# Editing an antibody Fv against the HTH HARE-type domain of RNA polymerase subunit delta

The target was the HTH HARE-type domain of the probable DNA-directed RNA polymerase subunit delta from *Lactococcus lactis* subsp. *cremoris*.

Target sequence: LSMIEVAHALLEQNGKEMQFSEIIRAIQDYLEKSDDEIKASISSFYTEINTDGSFIPLGNNVWALRSW

Starting Fv, numbered sequentially along each chain: VH: EVQLLESGGGLVQPGGSLRLSCAASGFTSTLDADSWVRQAPGKGLEWVSSILHLRGLIYYADSVKGRFTISRDNSKNTLYLQMNSLRAEDTAVYYCARQVFTVTSGVGGLNVWGQGTTVTVSS VL: QAVLTQPASLSASPGASASLTCTLRSGLSVGSYHIYWYQQKPGSPPQYLLRYQSDSNKQQGSGVPSRFSGSKDASANAGILLISGLQSEDEADYYCMIKHNNVYVFGGGTKLTVL

Co-folded model of the target and the binder:
């Protein structure tokens, strides 16, 4: 499972927008990454979520699914 | 609240087959995962198999690979374990357990358990 | 070599504290794992107690008293379940668990006696 796949499922489950920090913590917990592993992944994931067509930023680093 | 109830245990001869079921009630999410965990009499817990709801990824313990098949009927919220070529060492209480994942809990492990169903493999 | 090692038994007095250890085998670092703890009383299924990764990433199971807590001892390469203010109902078997190589692995369990 990739972080971007988990992020999509998290937003679907939540049914409303999420803060980026909330998404990162939930991904860490779901994929069982250590603090060091998640910190090392944040930058590349931020690029991924910005370039993926399924996500839309709402400002103040709050994210939603475009399909909403 | 998620509740799990196993059924299908019983007495079976070596080489036989048995299918266990685990009916789930309550909320279900694609972020959840279902597992079978067994406990032989007087022994500790042994993970048997898991199925993740997201992408349906399946994992087995080496001791059961090729003999057991985990599956899930999403429309019935029911987990199955088909056990073939049973051996005496498969004798155990079989628990259904679920990773119930939410953003607030952050639990990636088995936080909901059923009461168990007993499988006895004996001549 | 077992992935997780727990002492087979431990005894402690009512009102005291018990420190249950879950040691990872060499080659694995406790810092890299979420450590899960379960309590099991005779004739009952296991019950989830708590998860510990770090002080900023931990979770207490529903209804689990705050006298149960998790930690890690990096020098011993071990997860720790601390039970303070021991009560007679804490007498049970305790299992640790990790997710390793995408599968769950349980420790052998510790029988805690309160006397």
């Amino acid at each position: 499972l990739s972080m971007i796949e988990v992020a999509h499922a998290l937003l679907e489950q939540n049914g409303k927008e999420m803060q980026f920090s909330e998404i990162i913590r939930a991904i860490q917990d779901y994929l069982e990454k250590s603090d060091d592993e998640i910190k090392a992944s944040i930058s590349s994931f931020y690029t991924e979520i910005n370039t993926d067509g399924s996500f839309i930023p709402l400002g103040n680093n709050v994210w939603a699914l475009r399909s909403w | 609240e998620v509740q799990l109830l196993e059924s299908g245990g019983g007495l079976v001869q070596p080489g036989g087959s048995l299918r266990l079921s685990c009916a789930a009630s309550g909320f279900t999410s694609t972020l959840d995962a279902d597992s079978w965990v067994r406990q032989a009499p007087g022994k500790g817990l042994e993970w048997v198999s898991s199925i993740l709801h997201l992408r349906g990824l399946i994992y087995y313990a080496d001791s059961v690979k090729g003999r057991f098949t985990i599956s899930r009927d999403n429309s019935k919220n029911t987990l199955y374990l088909q056990m073939n070529s049973l051996r005496a060492e498969d004798t155990a209480v079989y628990y259904c357990a679920r990773q119930v994942f939410t953003v607030t809990s952050g639990v990636g492990g088995l936080n909901v358990w059923g009461q168990g169903t007993t499988v006895t493999v004996s001549s | 070599q077992a992935v997780l090692t727990q002492p087979a038994s431990l005894s402690a007095s009512p009102g005291a504290s018990a420190s249950l250890t879950c040691t990872l085998r060499s080659g694995l670092s406790v810092g890299s794992y979420h450590i899960y703890w379960y309590q099991q009383k005779p004739g009952s299924p296991p019950q989830y107690l708590l998860r510990y990764q770090s002080d900023s990433n931990k979770q207490q199971g529903s209804g689990v008293p705050s006298r149960f807590s998790g930690s890690k001892d990096a020098s011993a390469n071990a997860g720790i379940l601390l039970i303070s203010g021991l009560q007679s109902e804490d007498e049970a078997d305790y299992y640790c668990m990790i997710k390793h190589n995408n599968v769950y692995v349980f420790g052998g369990g510790t029988k805690l006696t309160v006397l």

All structures and outcomes described here were predicted by computation, and none was tested experimentally.

## 1. Heavy-chain S29Q

The heavy-chain edit S29Q, in CDR-H1, came out ahead of the starting design in the prediction and became the reference. Serine had hydrogen-bonded to target Q13. The longer glutamine kept that bond and also packed against Q13, while the backbone of heavy-chain L31 gained a bond to it. This fuller engagement of Q13 probably explained the gain.

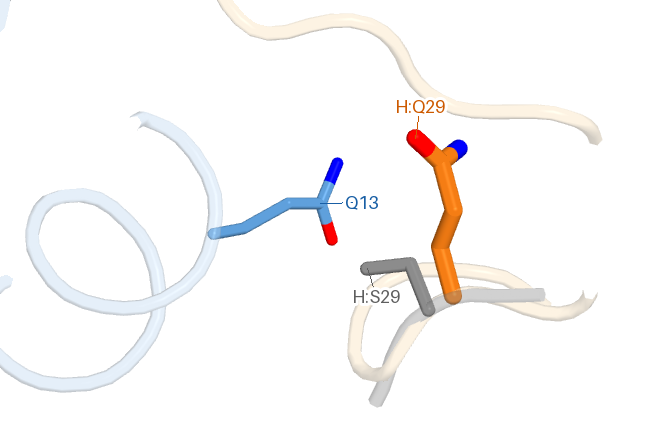
Heavy-chain S29Q beside target Q13, with the old side chain in gray, the new one in orange and target residues in blue. Throughout, dashed lines are the polar contacts of just the one model drawn; only those that persist from model to model count as bonds in the text.

## 2. Heavy-chain L57P and G108H, light-chain H34Y

Combining heavy-chain L57P and G108H with light-chain H34Y left the prediction level with the reference. In CDR-L1, tyrosine kept histidine's packing on target E32 but exchanged a hydrogen bond to the K33 backbone for bonding and packing with D29. Light-chain R51 lost its salt bridge to D29, possibly offsetting this. Proline still contacted target L1, and heavy-chain position 108 made no lasting contact.

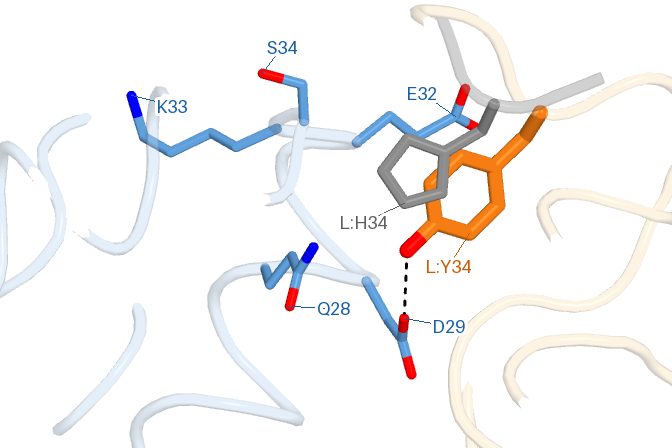
Light-chain H34Y near target D29, E32 and K33.

## 3. Heavy-chain L31W

Heavy-chain L31W fell far behind in the prediction. This CDR-H1 leucine had nestled among target A9, L10, Q13 and Y30. The tryptophan could not be placed reliably, so its contacts are unknown, but its double ring was plausibly too large for the site.

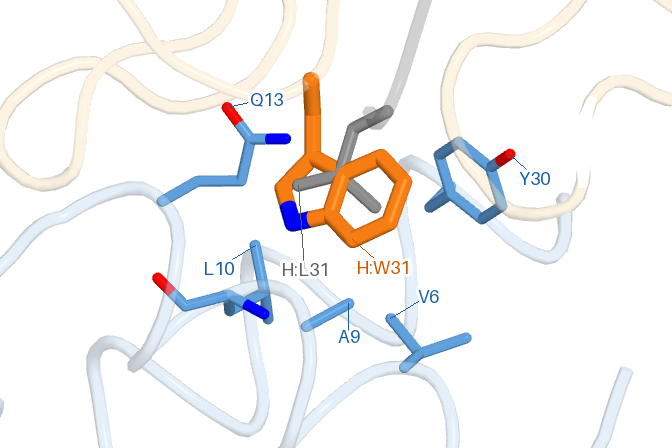
Heavy-chain L31W among target A9, L10, Q13 and Y30.

## 4. Light-chain Q53H

With light-chain Q53H, the design came out behind. The CDR-L2 glutamine had rested against target S34, whereas histidine found no stable partner. The disturbance appeared to spread, since light-chain H34, Y36 and R51 lost interactions with target K33, E32 and D29, respectively.

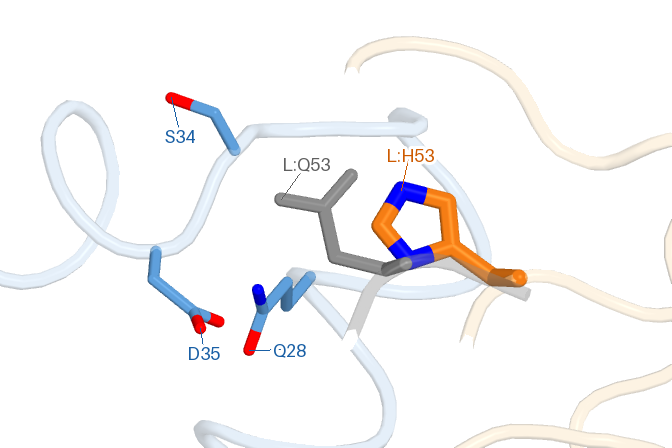
Light-chain Q53H near target Q28, S34 and D35.

## 5. Heavy-chain T30V, R55N and F101W

The prediction placed heavy-chain T30V, R55N and F101W together behind the reference. Valine gained packing on target A9 and Q13, but asparagine in CDR-H2 gave up arginine's salt bridge to E5 and its packing on L1. In CDR-H3, tryptophan retained phenylalanine's contacts except that with target D29. Losing the charge pair was a plausible cost, although no design isolated it.

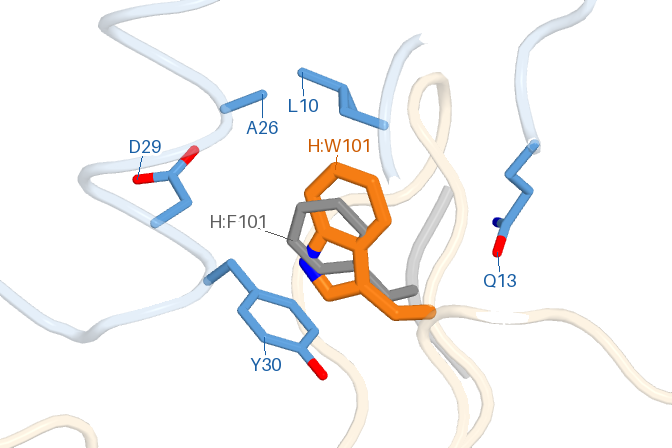
Heavy-chain F101W among target L10, Q13, A26, D29 and Y30.

## 6. Heavy-chain Q29S, light-chain H34Y and K99R

Heavy-chain Q29S with light-chain H34Y and K99R came out about even. Tyrosine again engaged target D29, and the CDR-L3 arginine added a hydrogen bond to the target Y30 backbone while staying against E32. Serine surrendered glutamine's packing on target Q13, so gains and losses may have cancelled.

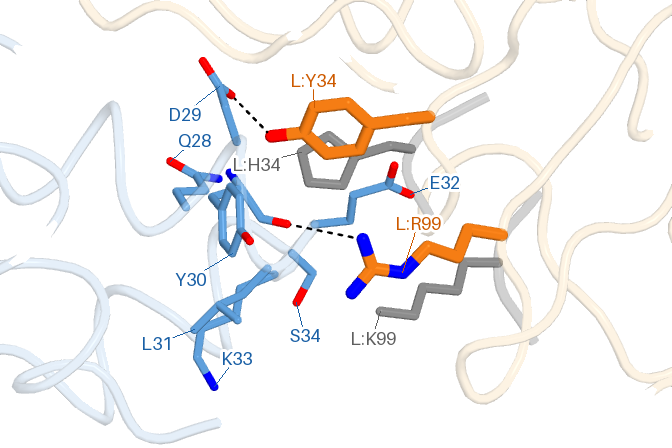
Light-chain H34Y and K99R near target D29, Y30 and E32.

## 7. Heavy-chain T30Q, light-chain Q53N and N57Y

The design carrying heavy-chain T30Q and light-chain Q53N and N57Y roughly tied with the reference. Tyrosine lay across target R25, Q28 and D29, replacing hydrogen bonds to Q28 and D29 with one to the D29 backbone. Light-chain N53 lost contact with target S34, and heavy-chain Q30 only grazed the surface. Broader aromatic packing brought no net advantage in this combination.

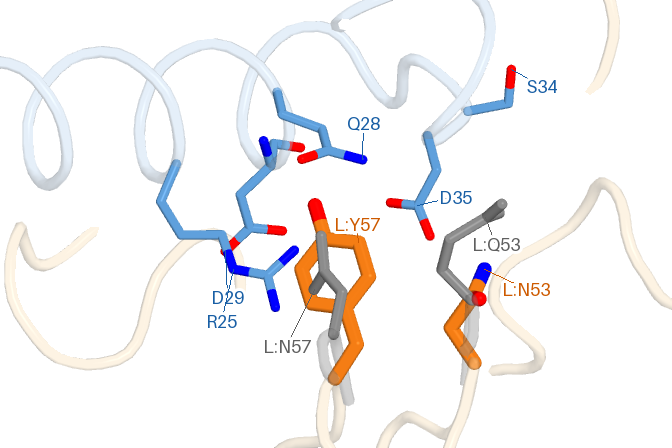
Light-chain N57Y and Q53N near target R25, Q28, D29 and S34.

## 8. Heavy-chain L31F, light-chain H34K and K99N

Heavy-chain L31F with light-chain H34K and K99N came out far behind in the prediction. Phenylalanine touched the same residues as leucine, lysine formed salt bridges with target D29 and E32, and asparagine stayed against E32. However, heavy-chain positions 31 and 101 lost their backbone bonds to target Q13, and heavy-chain V103 left target M18. Together with design 3, this suggested that an aromatic ring fitted poorly at position 31, though the light-chain edits may have contributed.

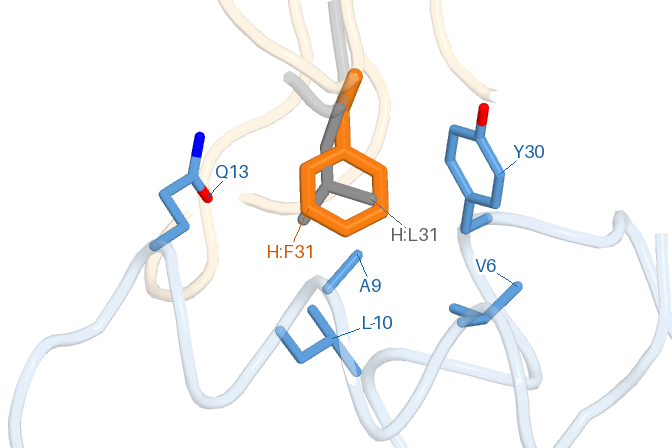
Heavy-chain L31F among target A9, L10, Q13 and Y30.

## 9. Light-chain H34Y, Q53H and V103A

Light-chain H34Y, Q53H and V103A came out ahead, and all three were carried into the new reference. Tyrosine hydrogen-bonded to target D29 and packed on D29 and E32, histidine now bonded to target D35, and position 103 remained out of contact. Q53H alone had fallen behind, and earlier designs with H34Y had only tied. The benefit therefore seemed to depend on the combination, which set two hydrogen-bond donors against acidic residues, although an indirect role for V103A could not be excluded.

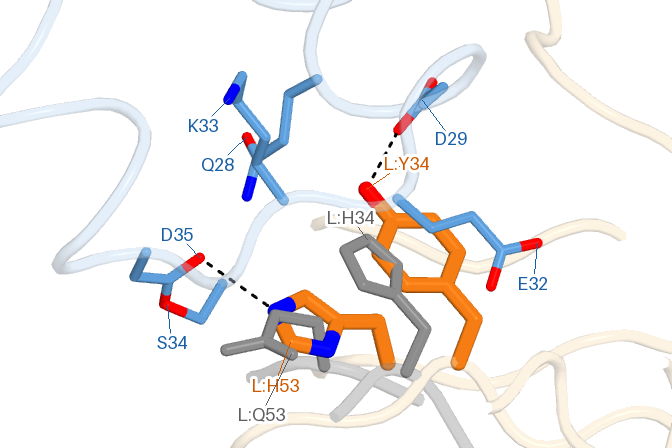
Light-chain H34Y and Q53H near target D29, E32 and D35.

## 10. Heavy-chain T102I and G108H, light-chain N102G

Adding heavy-chain T102I and G108H and light-chain N102G made little difference to the prediction. Threonine had only brushed target Q13, and none of the new residues, all in the CDR3 loops, held a contact. That was consistent with tolerant positions outside the main interface.

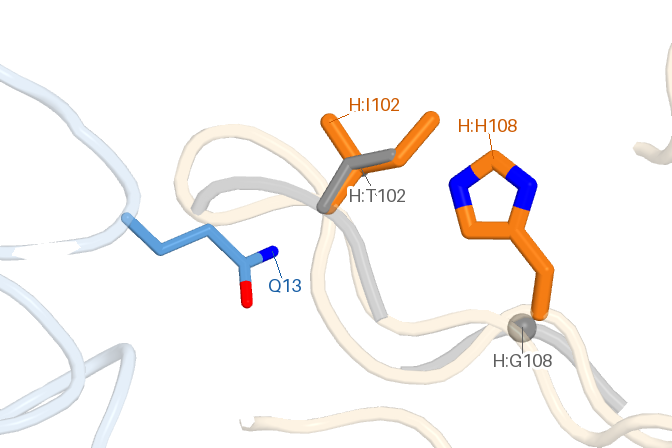
Heavy-chain T102I and G108H with target Q13.

## 11. Light-chain S32T

Light-chain S32T probably came out behind. With its extra methyl group, this CDR-L1 residue packed against target S34, which serine had scarcely reached. Yet light-chain H53 lost its bond to target D35 and heavy-chain F101 its packing on D29, perhaps outweighing this and new polar contacts elsewhere.

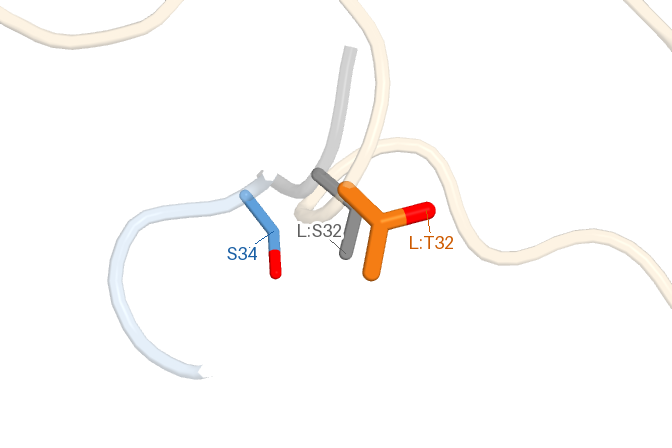
Light-chain S32T beside target S34.

## 12. Heavy-chain Q29S and V107P, light-chain Y34F

Heavy-chain Q29S and V107P with light-chain Y34F trailed the reference in the prediction. Phenylalanine preserved the packing on target D29 and E32 but, lacking a hydroxyl, lost the hydrogen bond to D29. Proline contacted D29 as valine had, and serine lost the packing on target Q13. The result hinted that the hydroxyl mattered, without separating it from the other edits.

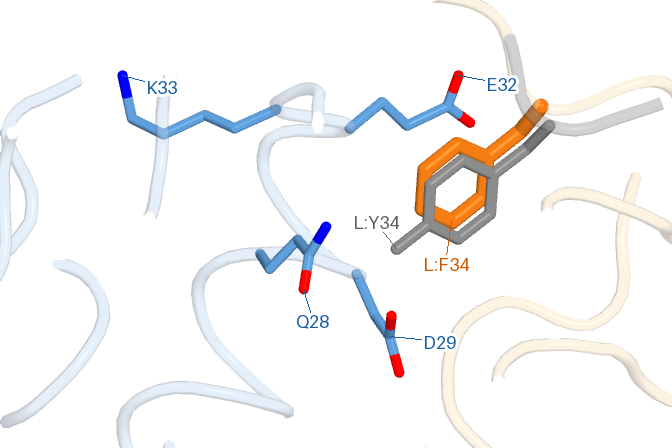
Light-chain Y34F near target D29 and E32.

## 13. Heavy-chain Q29S and N111S, light-chain H53Q

The design with heavy-chain Q29S and N111S and light-chain H53Q came out behind. The two reversions removed packing on target Q13 and the hydrogen bond to target D35, while heavy-chain position 111 had no steady contact either way. Loosening both sites at once may have caused the decline.

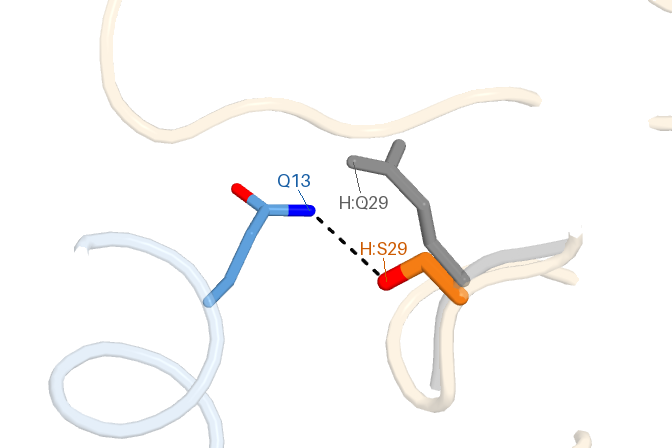
Heavy-chain Q29S beside target Q13.

## 14. Heavy-chain Q29S, light-chain H53Q and N57S

Heavy-chain Q29S with light-chain H53Q and N57S also fell behind. The same interactions with target Q13 and D35 disappeared. In CDR-L2, the small serine kept asparagine's hydrogen bond to target D29 but no longer packed on R25, which may have added to the cost.

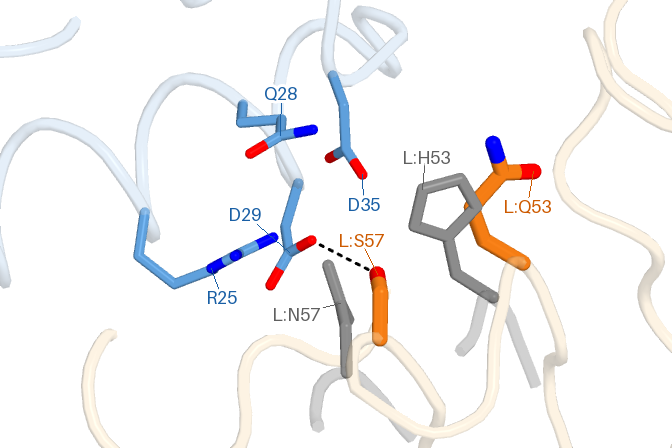
Light-chain N57S and H53Q near target R25, D29 and D35.

## 15. Heavy-chain Q29S, H53R and Q99L

Heavy-chain Q29S, H53R and Q99L finished behind in the prediction. Arginine found no target partner, leucine only skimmed target Y30, and serine again gave up packing on Q13. Heavy-chain L54 and V107 lost contact with target A9 and D29, respectively, but the contacts did not reveal which edit was responsible.

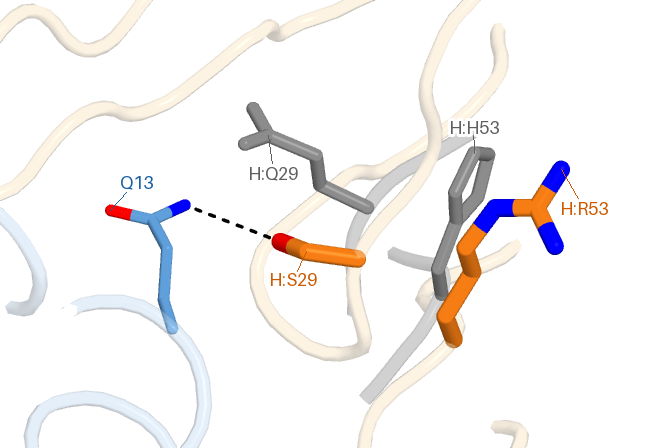
Heavy-chain Q29S and H53R with target Q13.

## 16. Heavy-chain Q29S, light-chain H53Q and N102D

With heavy-chain Q29S and light-chain H53Q and N102D, the design kept pace with the reference. It shed the same Q13 packing and D35 bond on the target as designs 13 and 14, and the aspartate made no lasting contact. Its new contacts had also appeared in designs that fell behind, leaving the tie unexplained.

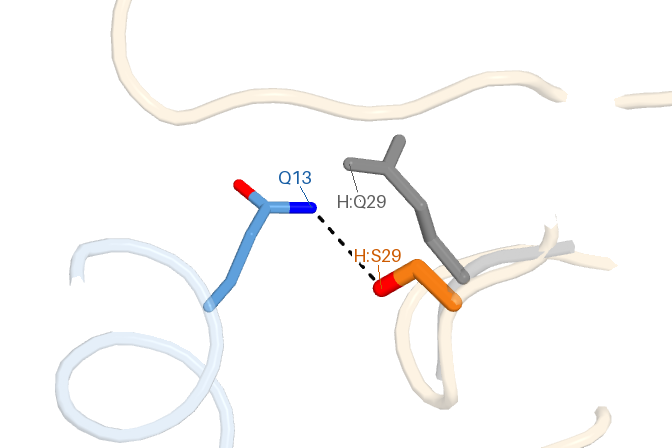
Heavy-chain Q29S next to target Q13.

## 17. Heavy-chain Q29S, light-chain N57S and K99R

Heavy-chain Q29S with light-chain N57S and K99R came out level. Arginine formed a salt bridge with target E32 and a hydrogen bond to the Y30 backbone. These may have balanced the serines' lost packing on target Q13 and R25, and the loss of the bond between light-chain H53 and target D35.

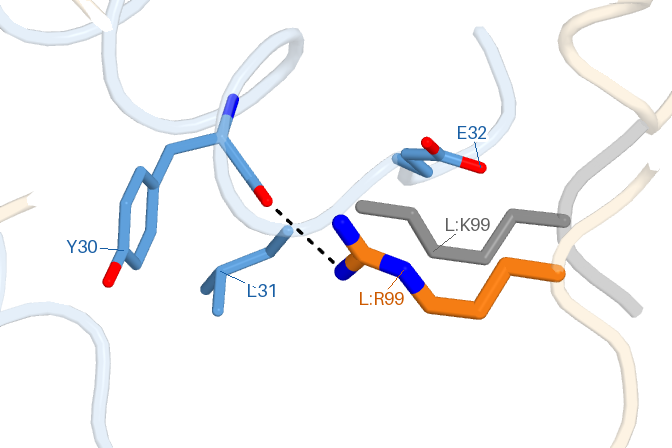
Light-chain K99R near target Y30, L31 and E32.

## 18. Heavy-chain Q29S, L57P and T102I

Heavy-chain Q29S, L57P and T102I edged slightly ahead in the prediction and were carried forward together. Serine still bonded to target Q13, proline kept the contact with L1, and isoleucine only brushed Q13. Heavy-chain L52 gained packing on target L1, the heavy-chain L31 backbone switched its bond from target Q13 to Y30, and the heavy-chain V103 backbone bonded to Q13. Design 16 had shown the same shifts, so they did not fully explain the small gain.

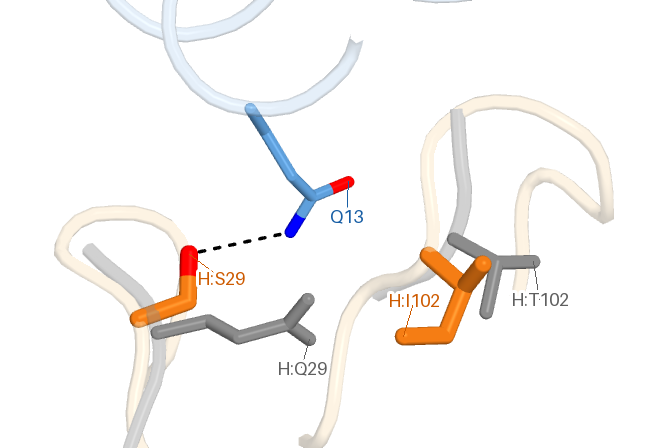
Heavy-chain Q29S and T102I with target Q13.

## 19. Light-chain R51Y

Light-chain R51Y came out behind the new reference. Both side chains at this framework position made only marginal contact with target D29, but heavy-chain L31 lost its backbone bond to target Y30 and heavy-chain V103 its packing on M18. Tyrosine may have shifted the fit or removed a useful positive charge near the acidic surface.

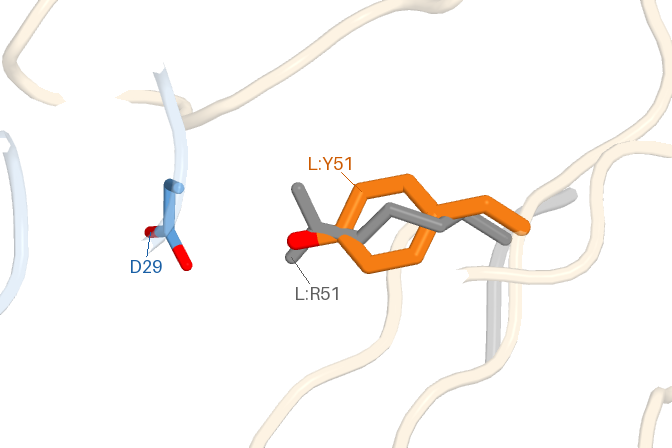
Light-chain R51Y beside target D29.

## The final design and the target's preferences

Design 18 was the best overall, finishing far ahead of the start with a confidently predicted interface. It carried heavy-chain L57P and T102I and light-chain H34Y, Q53H and V103A, with heavy-chain position 29 back at serine.

Final sequence: VH: EVQLLESGGGLVQPGGSLRLSCAASGFTSTLDADSWVRQAPGKGLEWVSSILHLRGPIYYADSVKGRFTISRDNSKNTLYLQMNSLRAEDTAVYYCARQVFIVTSGVGGLNVWGQGTTVTVSS VL: QAVLTQPASLSASPGASASLTCTLRSGLSVGSYYIYWYQQKPGSPPQYLLRYHSDSNKQQGSGVPSRFSGSKDASANAGILLISGLQSEDEADYYCMIKHNNAYVFGGGTKLTVL

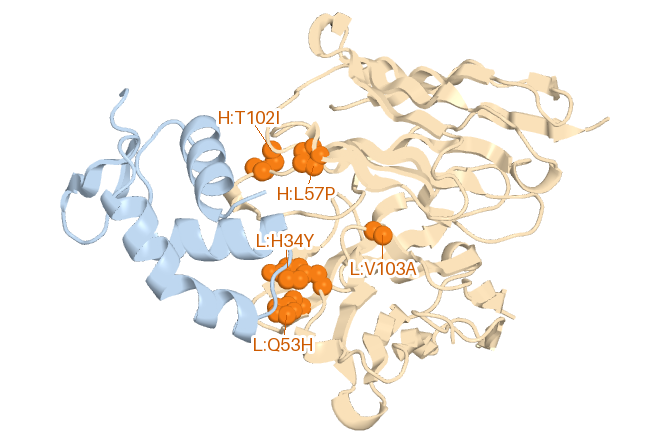
The final complex, with the target in pale blue, the binder in pale orange and side chains that differ from the start as orange spheres.

On the heavy chain, the predictions favored hydrophobic side chains of limited size against the target's helices: leucine at 31 against A9, L10 and Y30, phenylalanine at 101 against D29 and Y30, and valine at 103 against L10 and M18. Target Q13 took backbone hydrogen bonds and a polar residue at heavy-chain 29, where glutamine led in isolation but serine served in the final combination. In CDR-H2, leucines and proline covered target L1, while heavy-chain R55 paired with target E5.

On the light chain, the predictions favored hydrogen-bond donors facing the target's acidic residues: Y34 and N57 for D29, Y36 for E32, and H53 for D35, the last appearing useful only in combination. Lysine or arginine seemed acceptable at light-chain 99, beside target E32.

The predictions argued most strongly against aromatic bulk at heavy-chain 31. They also disfavored tyrosine at light-chain 51, probably threonine at light-chain 32, and combinations that removed the heavy-chain R55 charge or the light-chain Y34 hydroxyl.